# Substitutions in a minibinder against NAD(P)H-flavin reductase

The surface this binder covers on Photorhabdus luminescens NAD(P)H-flavin reductase combines a stretch crowded with charged side chains, a proline with neighbouring tyrosines, and a nonpolar patch built around helical phenylalanines.

Target sequence: TTLSCKVTSVEAITDTVYRVRLLPDSPFLFRAGQYLMVVMDERDKRPFSMASTPSEKEFIELHIGASELNLYAMAVMDRILDQKVINIDIPHGKAWFRKSSANPLLLIAGGTGFSYTRSILLTALEEQPKRHISMYWGGRESQHLYDLAELRLLTERYPNLKVIPVVEQSDNGWCGRTGTVLKAVLEDFGSLANYDIYIAGRFEMAKIARERFCSERDASADSMYGDAFEFI

The binder has 64 residues and three helices.

Starting sequence: MSEYEKLAKEVKEVLEKLMNGEKVDLNEAYKLDSRLQRAIFDEGLEDDPDAQYLKKKFMVFVFL

This is the structural model for those sequences.
């Protein structure tokens, strides 16, 4: 469904990542973990995970990484800043949050793939506050984990939530995990047999995760979700 | 070859590189995606299941 949206706020949260909030002109529905398509024209639609929850009816939130290395997203940001109105096609994606399960959640994100897992995390905390949740968020450097302060506040409020930030390149101030998110998960879990696993990031990460989690940690492929899994 | 057929071949080559762990210029992949979407529309392939599968796979591998 194509909707016209007013851009209600734009915030630069890093030098390359923008938090954008949209208000569609009509009622909208999506499931946590779905994405929308920004409609640049009738022949050009560009996907972004929805970082807000389905219950947040006042806006849809996107995290848009725009830099010289992503001219595609820069063009989207240029349109947003110039016109303050954009069209979206919503909703899309099959890797949405399955609420009928009570299994502990493992949420894995790289970079702005955090948008996907943020929607699921906040929905689960709202609707299933006693469910155990482990969230692993990977980035190149500590500054790329742009919402870590919010996540740490959530861990103070929700004792069932663990957040494990992982950086590939530590600096003098970083005292946390280093390496890749997959390495961190494999180090921390002897078994994933009873976990529902949601993964956002490069398809290479999703492929390796499924192979290793299933073969080495007894994960069930039927309980693993991610947009890339349809194609690998 | 139609424009779609030429672009589909290029998209499959980029996907093969990505599957093999080879580096790909992401801005060139973004341009290729725009051209693919345009060809699908211009040639009336919106309901073609092979075109839609290829478009979605490329989108997921490159953008999500």
């Amino acid at each position: 469904t194509t909707l016209s949206c007013k851009v209600t706020s734009v915030e630069a949260i890093t030098d390359t990542v923008y938090r954008v909030r949209l208000l569609p002109d009509s009622p909208f529905l999506f499931r946590a973990g779905q994405y929308l398509m920004v409609v640049m024209d009738e022949r050009d639609k560009r996907p972004f995970s929805m970082a807000s929850t389905p219950s947040e009816k006042e806006f849809i939130e996107l995290h848009i990484g725009a830099s010289e290395l992503n001219l595609y997203a820069m063009a989207v940001m240029d349109r947003i800043l110039d016109q303050k109105v954009i069209n979206i096609d919503i909703p899309h994606g099959k890797a949405w949050f399955r609420k009928s399960s009570a299994n502990p959640l493992l949420l894995i994100a790289g970079g702005t793939g955090f948008s996907y897992t943020r929607s699921i995390l906040l929905t689960a905390l709202e609707e299933q506050p006693k469910r155990h949740i482990s969230m692993y968020w990977g980035g190149r450097e500590s500054q790329h984990l742009y919402d870590l302060a919010e996540l740490r506040l959530l861990t103070e409020r929700y004792p069932n939530l663990k957040v494990i930030p992982v950086v590939e390149q530590s600096d003098n101030g970083w005292c946390g995990r280093t390496g890749t998110v997959l390495k961190a998960v494999l180090e921390d879990f002897g078994s994933l047999a009873n976990y529902d696993i949601y993964i956002a990031g490069r398809f290479e990460m999703a492929k390796i995760a499924r192979e290793r989690f299933c073969s080495e940690r007894d994960a069930s492929a039927d309980s693993m979700y991610g947009d890339a899994f349809e194609f690998i | 070859m139609s424009e779609y057929e030429k672009l589909a071949k290029e998209v499959k080559e980029v996907l093969e590189k990505l599957m093999n762990g080879e580096k790909v210029d992401l801005n060139e992949a973004y341009k290729l995606d725009s051209r693919l979407q345009r060809a699908i529309f211009d040639e009336g392939l919106e309901d073609d299941p092979d075109a839609q599968y290829l478009k979605k796979k490329f989108m997921v591998f490159v953008f999500l």

Every structure here, and every verdict on whether binding rises, falls or holds, is computed rather than measured. Each variant is compared with the parent sequence, the best design so far, and substitutions always refer to the binder.

## R38Y

Q: Is the R38Y variant predicted to bind worse than the parent sequence?

A: No, it is about equivalent. On binder helix 2, R38 lies against the similarly charged target R43. Tyrosine keeps that contact without the repulsion and hydrogen-bonds to target D41. However, binder K56 loses its salt bridge to target E230, which may offset any benefit. The parent stays.

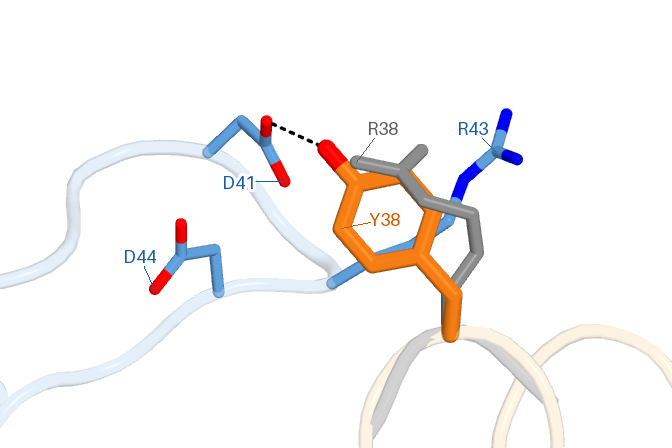
R38Y beside target D41, R43 and D44, with the old side chain gray, the new one orange and target residues blue. Only one of the repeated predictions is pictured each time, with dashes for its possible hydrogen bonds; the description keeps to bonds found in a majority of the models.

## M59Q

Q: In predicted binding, is M59Q an improvement or a regression?

A: An improvement, and it is carried forward. On binder helix 3, methionine rests against target Y35, M37 and P47. Glutamine keeps the P47 contact and hydrogen-bonds to the backbone of target K45, while binder Y30 gains a hydrogen bond to target R46. The amide probably suits this spot because it satisfies a backbone group that methionine cannot.

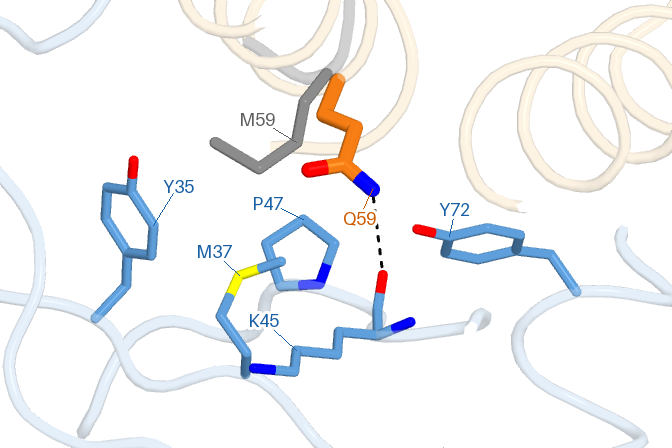
M59Q with target Y35, M37, K45, P47 and Y72.

## M19F/Y30V

Q: Would dropping M19F/Y30V mean missing a better binder?

A: No, drop it; predicted binding declines. On binder helix 1, F19 keeps methionine's contact with target F203 and also reaches K207. On helix 2, V30 still touches target Y72 but loses tyrosine's hydrogen bond and contact with target R46. That loss may explain the decline, although this variant cannot separate the substitutions.

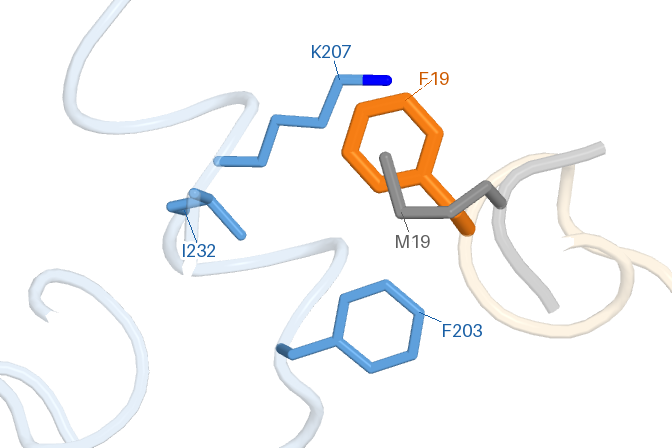
M19F with target F203, K207 and I232.

## F41H

Q: Does F41H make this a better binder?

A: Yes, it is predicted to, and H41 joins the parent sequence. Both rings sit on binder helix 2 against target E42 and R43, so the contacts do not explain the gain. A smaller, more polar ring may be better suited to these charged neighbours.

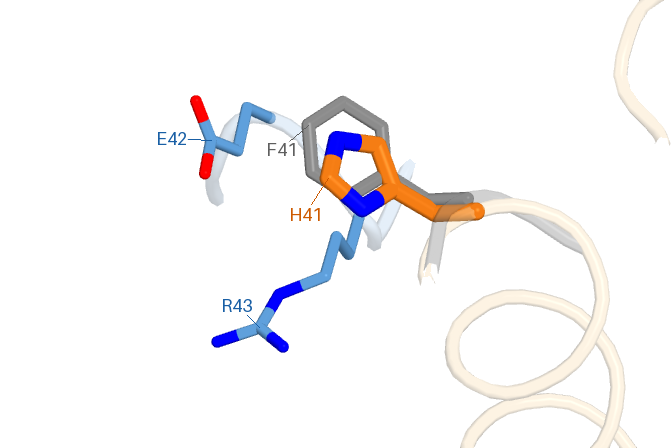
F41H with target E42 and R43.

## K56A/Q59Y/L64W

Q: Could K56A/Q59Y/L64W weaken the interaction with the target?

A: Yes, predicted binding is far weaker, and the parent stays. On binder helix 3, A56 still touches target F231, and Y59 keeps the bond to the target K45 backbone but loses glutamine's bond to target Y72. At the binder's tip, W64 hydrogen-bonds to target D227 but gives up target F48.

Elsewhere, binder M19 loses target F203, and binder F61 loses target F231 and I232. The bulkier rings may push the binder off this nonpolar patch, but no single substitution can be blamed.

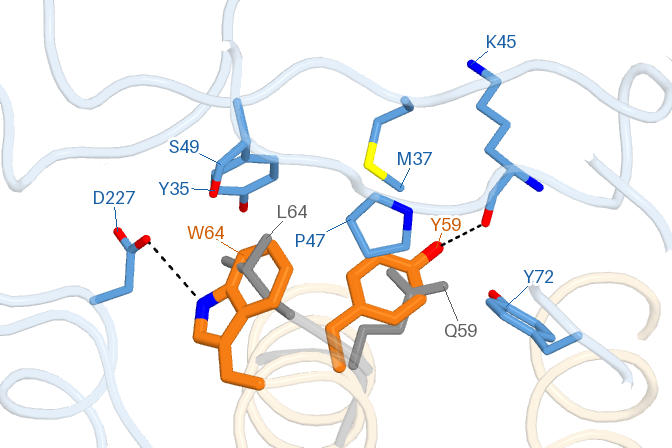
L64W and Q59Y with target Y35, M37, K45, P47, S49, Y72 and D227.

## H41F/Y53R

Q: Is H41F/Y53R expected to bind worse than the parent sequence?

A: Yes, it is worse and is set aside. Binder residue 41 still meets target E42 and R43, and R53 on helix 3 meets target F231 as tyrosine did. Undoing the favorable F41H probably contributes, while the share due to Y53R is unknown.

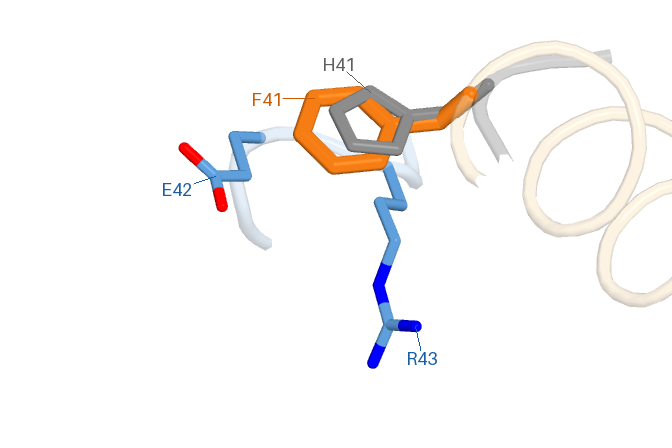
H41F with target E42 and R43.

## N27R

Q: Is N27R an improvement or a regression in modelled binding?

A: Neither; it performs on par, and N27 stays. This asparagine on binder helix 2 hydrogen-bonds to the target backbone at E68 and L71, whereas arginine only grazes target E68 and L69. Either those bonds add little, or a regained salt bridge between binder K56 and target E230 helps compensate.

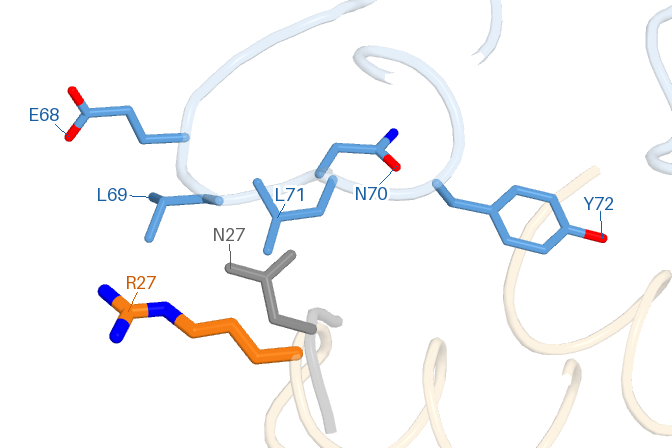
N27R with target E68, L69, N70, L71 and Y72.

## R38Y/F61L

Q: Would leaving out R38Y/F61L mean missing a better binder?

A: Yes, keep it; it is predicted to bind better and becomes the parent sequence. Binder Y38 again removes the repulsion with target R43 and bonds to target D41. On helix 3, L61 retains phenylalanine's contacts with target F203, A228 and F231 but loses I232. Since R38Y alone made little difference in an earlier parent, the gain may come from leucine fitting this patch better, or from the combination.

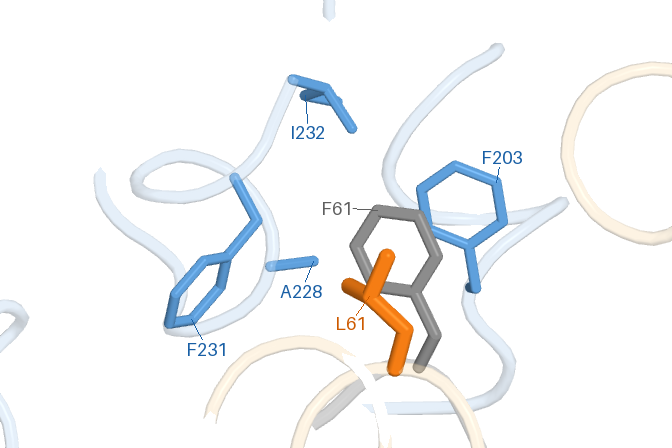
F61L with target F203, A228, F231 and I232.

## Y53L

Q: Does Y53L improve predicted binding?

A: No, it is about the same, so Y53 remains. Leucine leans on target F231 just as tyrosine does, suggesting that this binder position can supply nonpolar contact without an aromatic ring.

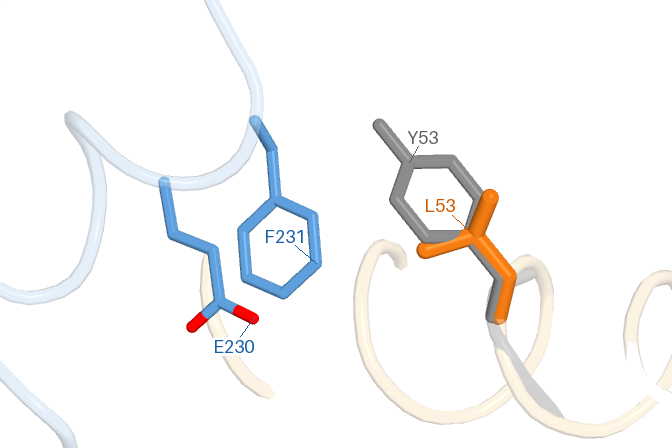
Y53L with target E230 and F231.

## Q37W

Q: Could Q37W weaken the interaction?

A: Unlikely; computed binding stays similar, and the parent is unchanged. On binder helix 2, Q37 touches target D44 and hydrogen-bonds to the target K45 backbone. Tryptophan loses that bond but lies across target R43 and D44. Its broad surface may make up for this and for the lost salt bridge between binder D42 and target R43.

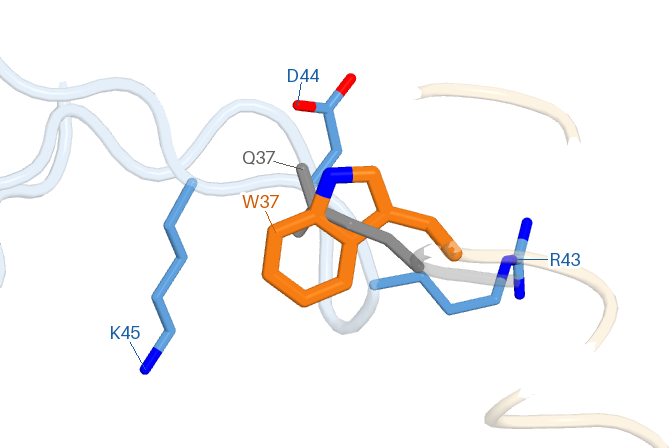
Q37W with target R43, D44 and K45.

## L26I/S34V/V60I

Q: Is L26I/S34V/V60I predicted to bind worse than the parent sequence?

A: No, it is slightly better, and all three substitutions are carried forward. On binder helix 2, I26 touches target N70 as leucine did, and V34 brushes target D44 and R46 where serine had no lasting contact. On helix 3, I60 keeps target D227 and F231 and extends to target Y35. Slightly fuller packing is a plausible cause, though the credit cannot be divided.

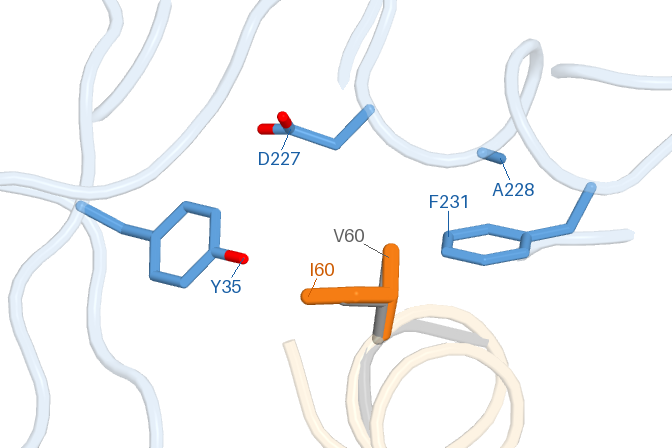
V60I with target Y35, D227, A228 and F231.

## Y38R

Q: For predicted binding, is Y38R a step forward or back?

A: Neither; it is on par, and Y38 stays. Arginine replaces tyrosine's hydrogen bond to target D41 with a salt bridge, but again puts positive charge beside target R43. Attraction and repulsion may roughly cancel, in keeping with the neutral result for R38Y.

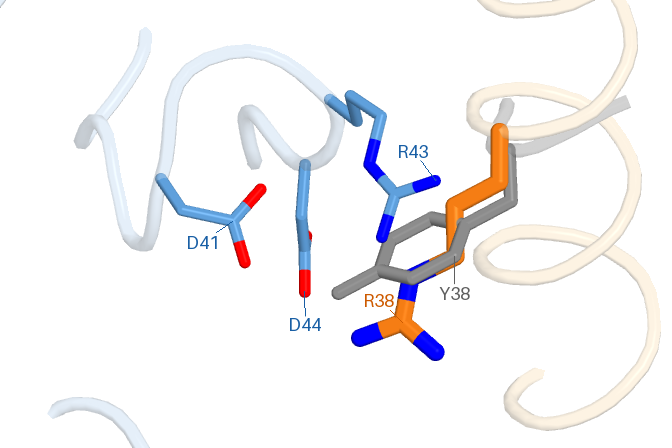
Y38R with target D41, R43 and D44.

## M19F/Y38R

Q: Would discarding M19F/Y38R mean losing a better binder?

A: No, it is predicted to bind about the same, so the parent stands. Binder F19 touches target F203 and I232 as methionine does, and R38 makes the same trade as before. Because phenylalanine seems tolerated at position 19, Y30V becomes the likelier cause of the decline with M19F/Y30V.

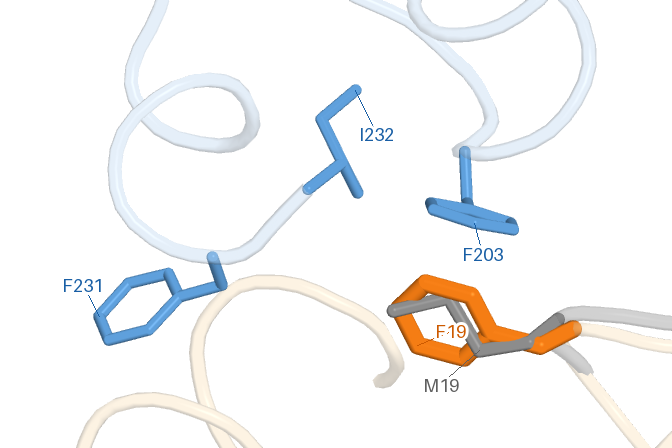
M19F with target F203, F231 and I232.

## Y30D/Y38R/H41Y

Q: Does Y30D/Y38R/H41Y make a better binder?

A: No, the prediction is a slightly worse one, and it is not kept. Binder D30 touches target Y72 and bonds to its backbone, but lacks tyrosine's reach to target R46 and L71. Binder R38 pairs with target D41, and Y41 adds a hydrogen bond to target E42. With Y38R neutral alone, the cost probably lies at position 30 or 41.

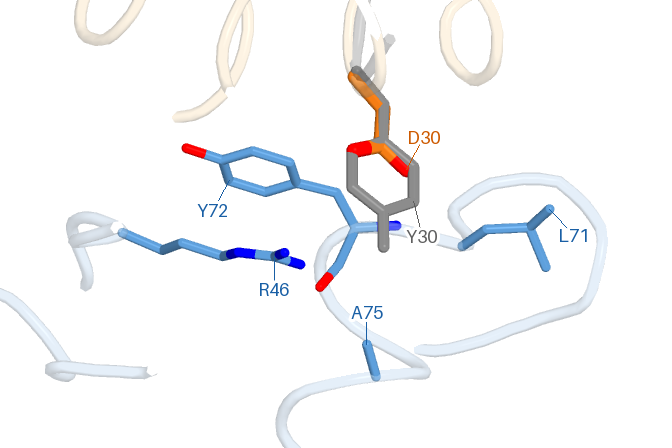
Y30D with target R46, L71, Y72 and A75.

## I26L/Y30E/H41F

Q: Could I26L/Y30E/H41F weaken the interaction?

A: Yes, it is predicted to, and the parent stays. Binder L26 still meets target N70, and E30 forms a salt bridge with target R46 while keeping target L71 and Y72. Binder F41 touches target E42 as well as R43, and binder K56 loses its salt bridge to target E230. Losing the tyrosine ring or the histidine could explain the decline, but neither is isolated here.

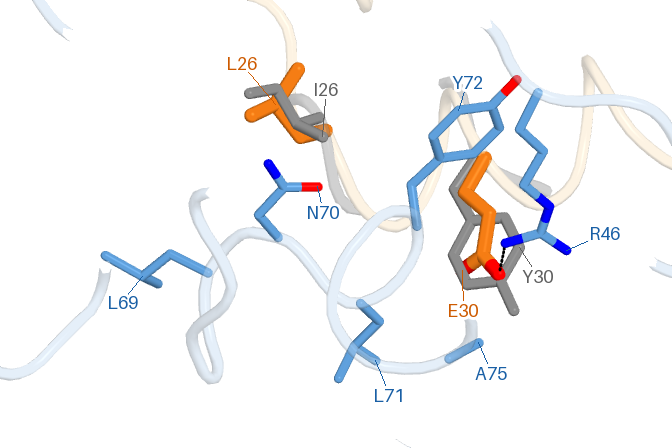
Y30E and I26L with target R46, L69, N70, L71, Y72 and A75.

## The best design and what the target wants

The best design carries L26I/S34V/R38Y/F41H/M59Q/V60I/F61L. It is predicted to bind far better than the starting sequence, and its interface is modelled with confidence.

Final sequence: MSEYEKLAKEVKEVLEKLMNGEKVDINEAYKLDVRLQYAIHDEGLEDDPDAQYLKKKFQILVFL

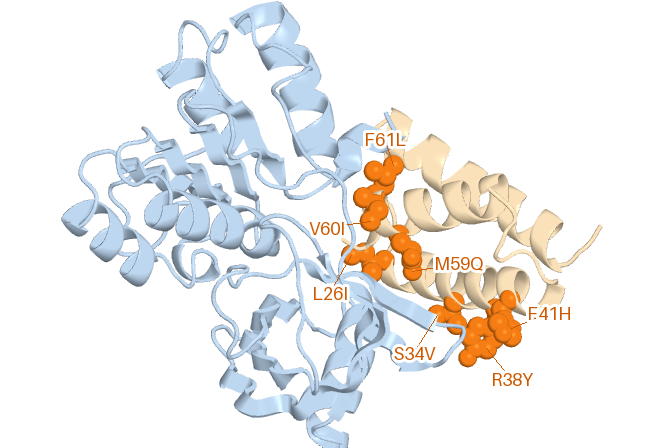
The final complex, with the target pale blue, the binder pale orange and side chains that differ from the start as orange spheres.

The predictions favor nonpolar cover for target F203 and F231, supplied by binder L18, M19, Y53, I60 and L61, with binder L64 against target Y35, P47 and F48. Medium-sized aliphatic side chains appear to suit positions 60 and 61, while position 19 tolerates phenylalanine and position 53 leucine.

Along the target's charged stretch, they favor polar side chains at particular sites. The clearest evidence is for binder Q59, bonded to the target K45 backbone, and binder H41, beside target R43, since each helps as a single substitution. Tyrosine also seems preferred at binder position 30, against target R46, L71 and Y72, though it is only replaced in combinations. Binder positions 27, 37 and 38 are more permissive.

The predictions argue against phenylalanine at 41, against smaller or acidic residues at 30, and most strongly against combining large aromatics at 59 and 64 with alanine at 56. On this surface, a new hydrogen bond or salt bridge does not by itself ensure better predicted binding.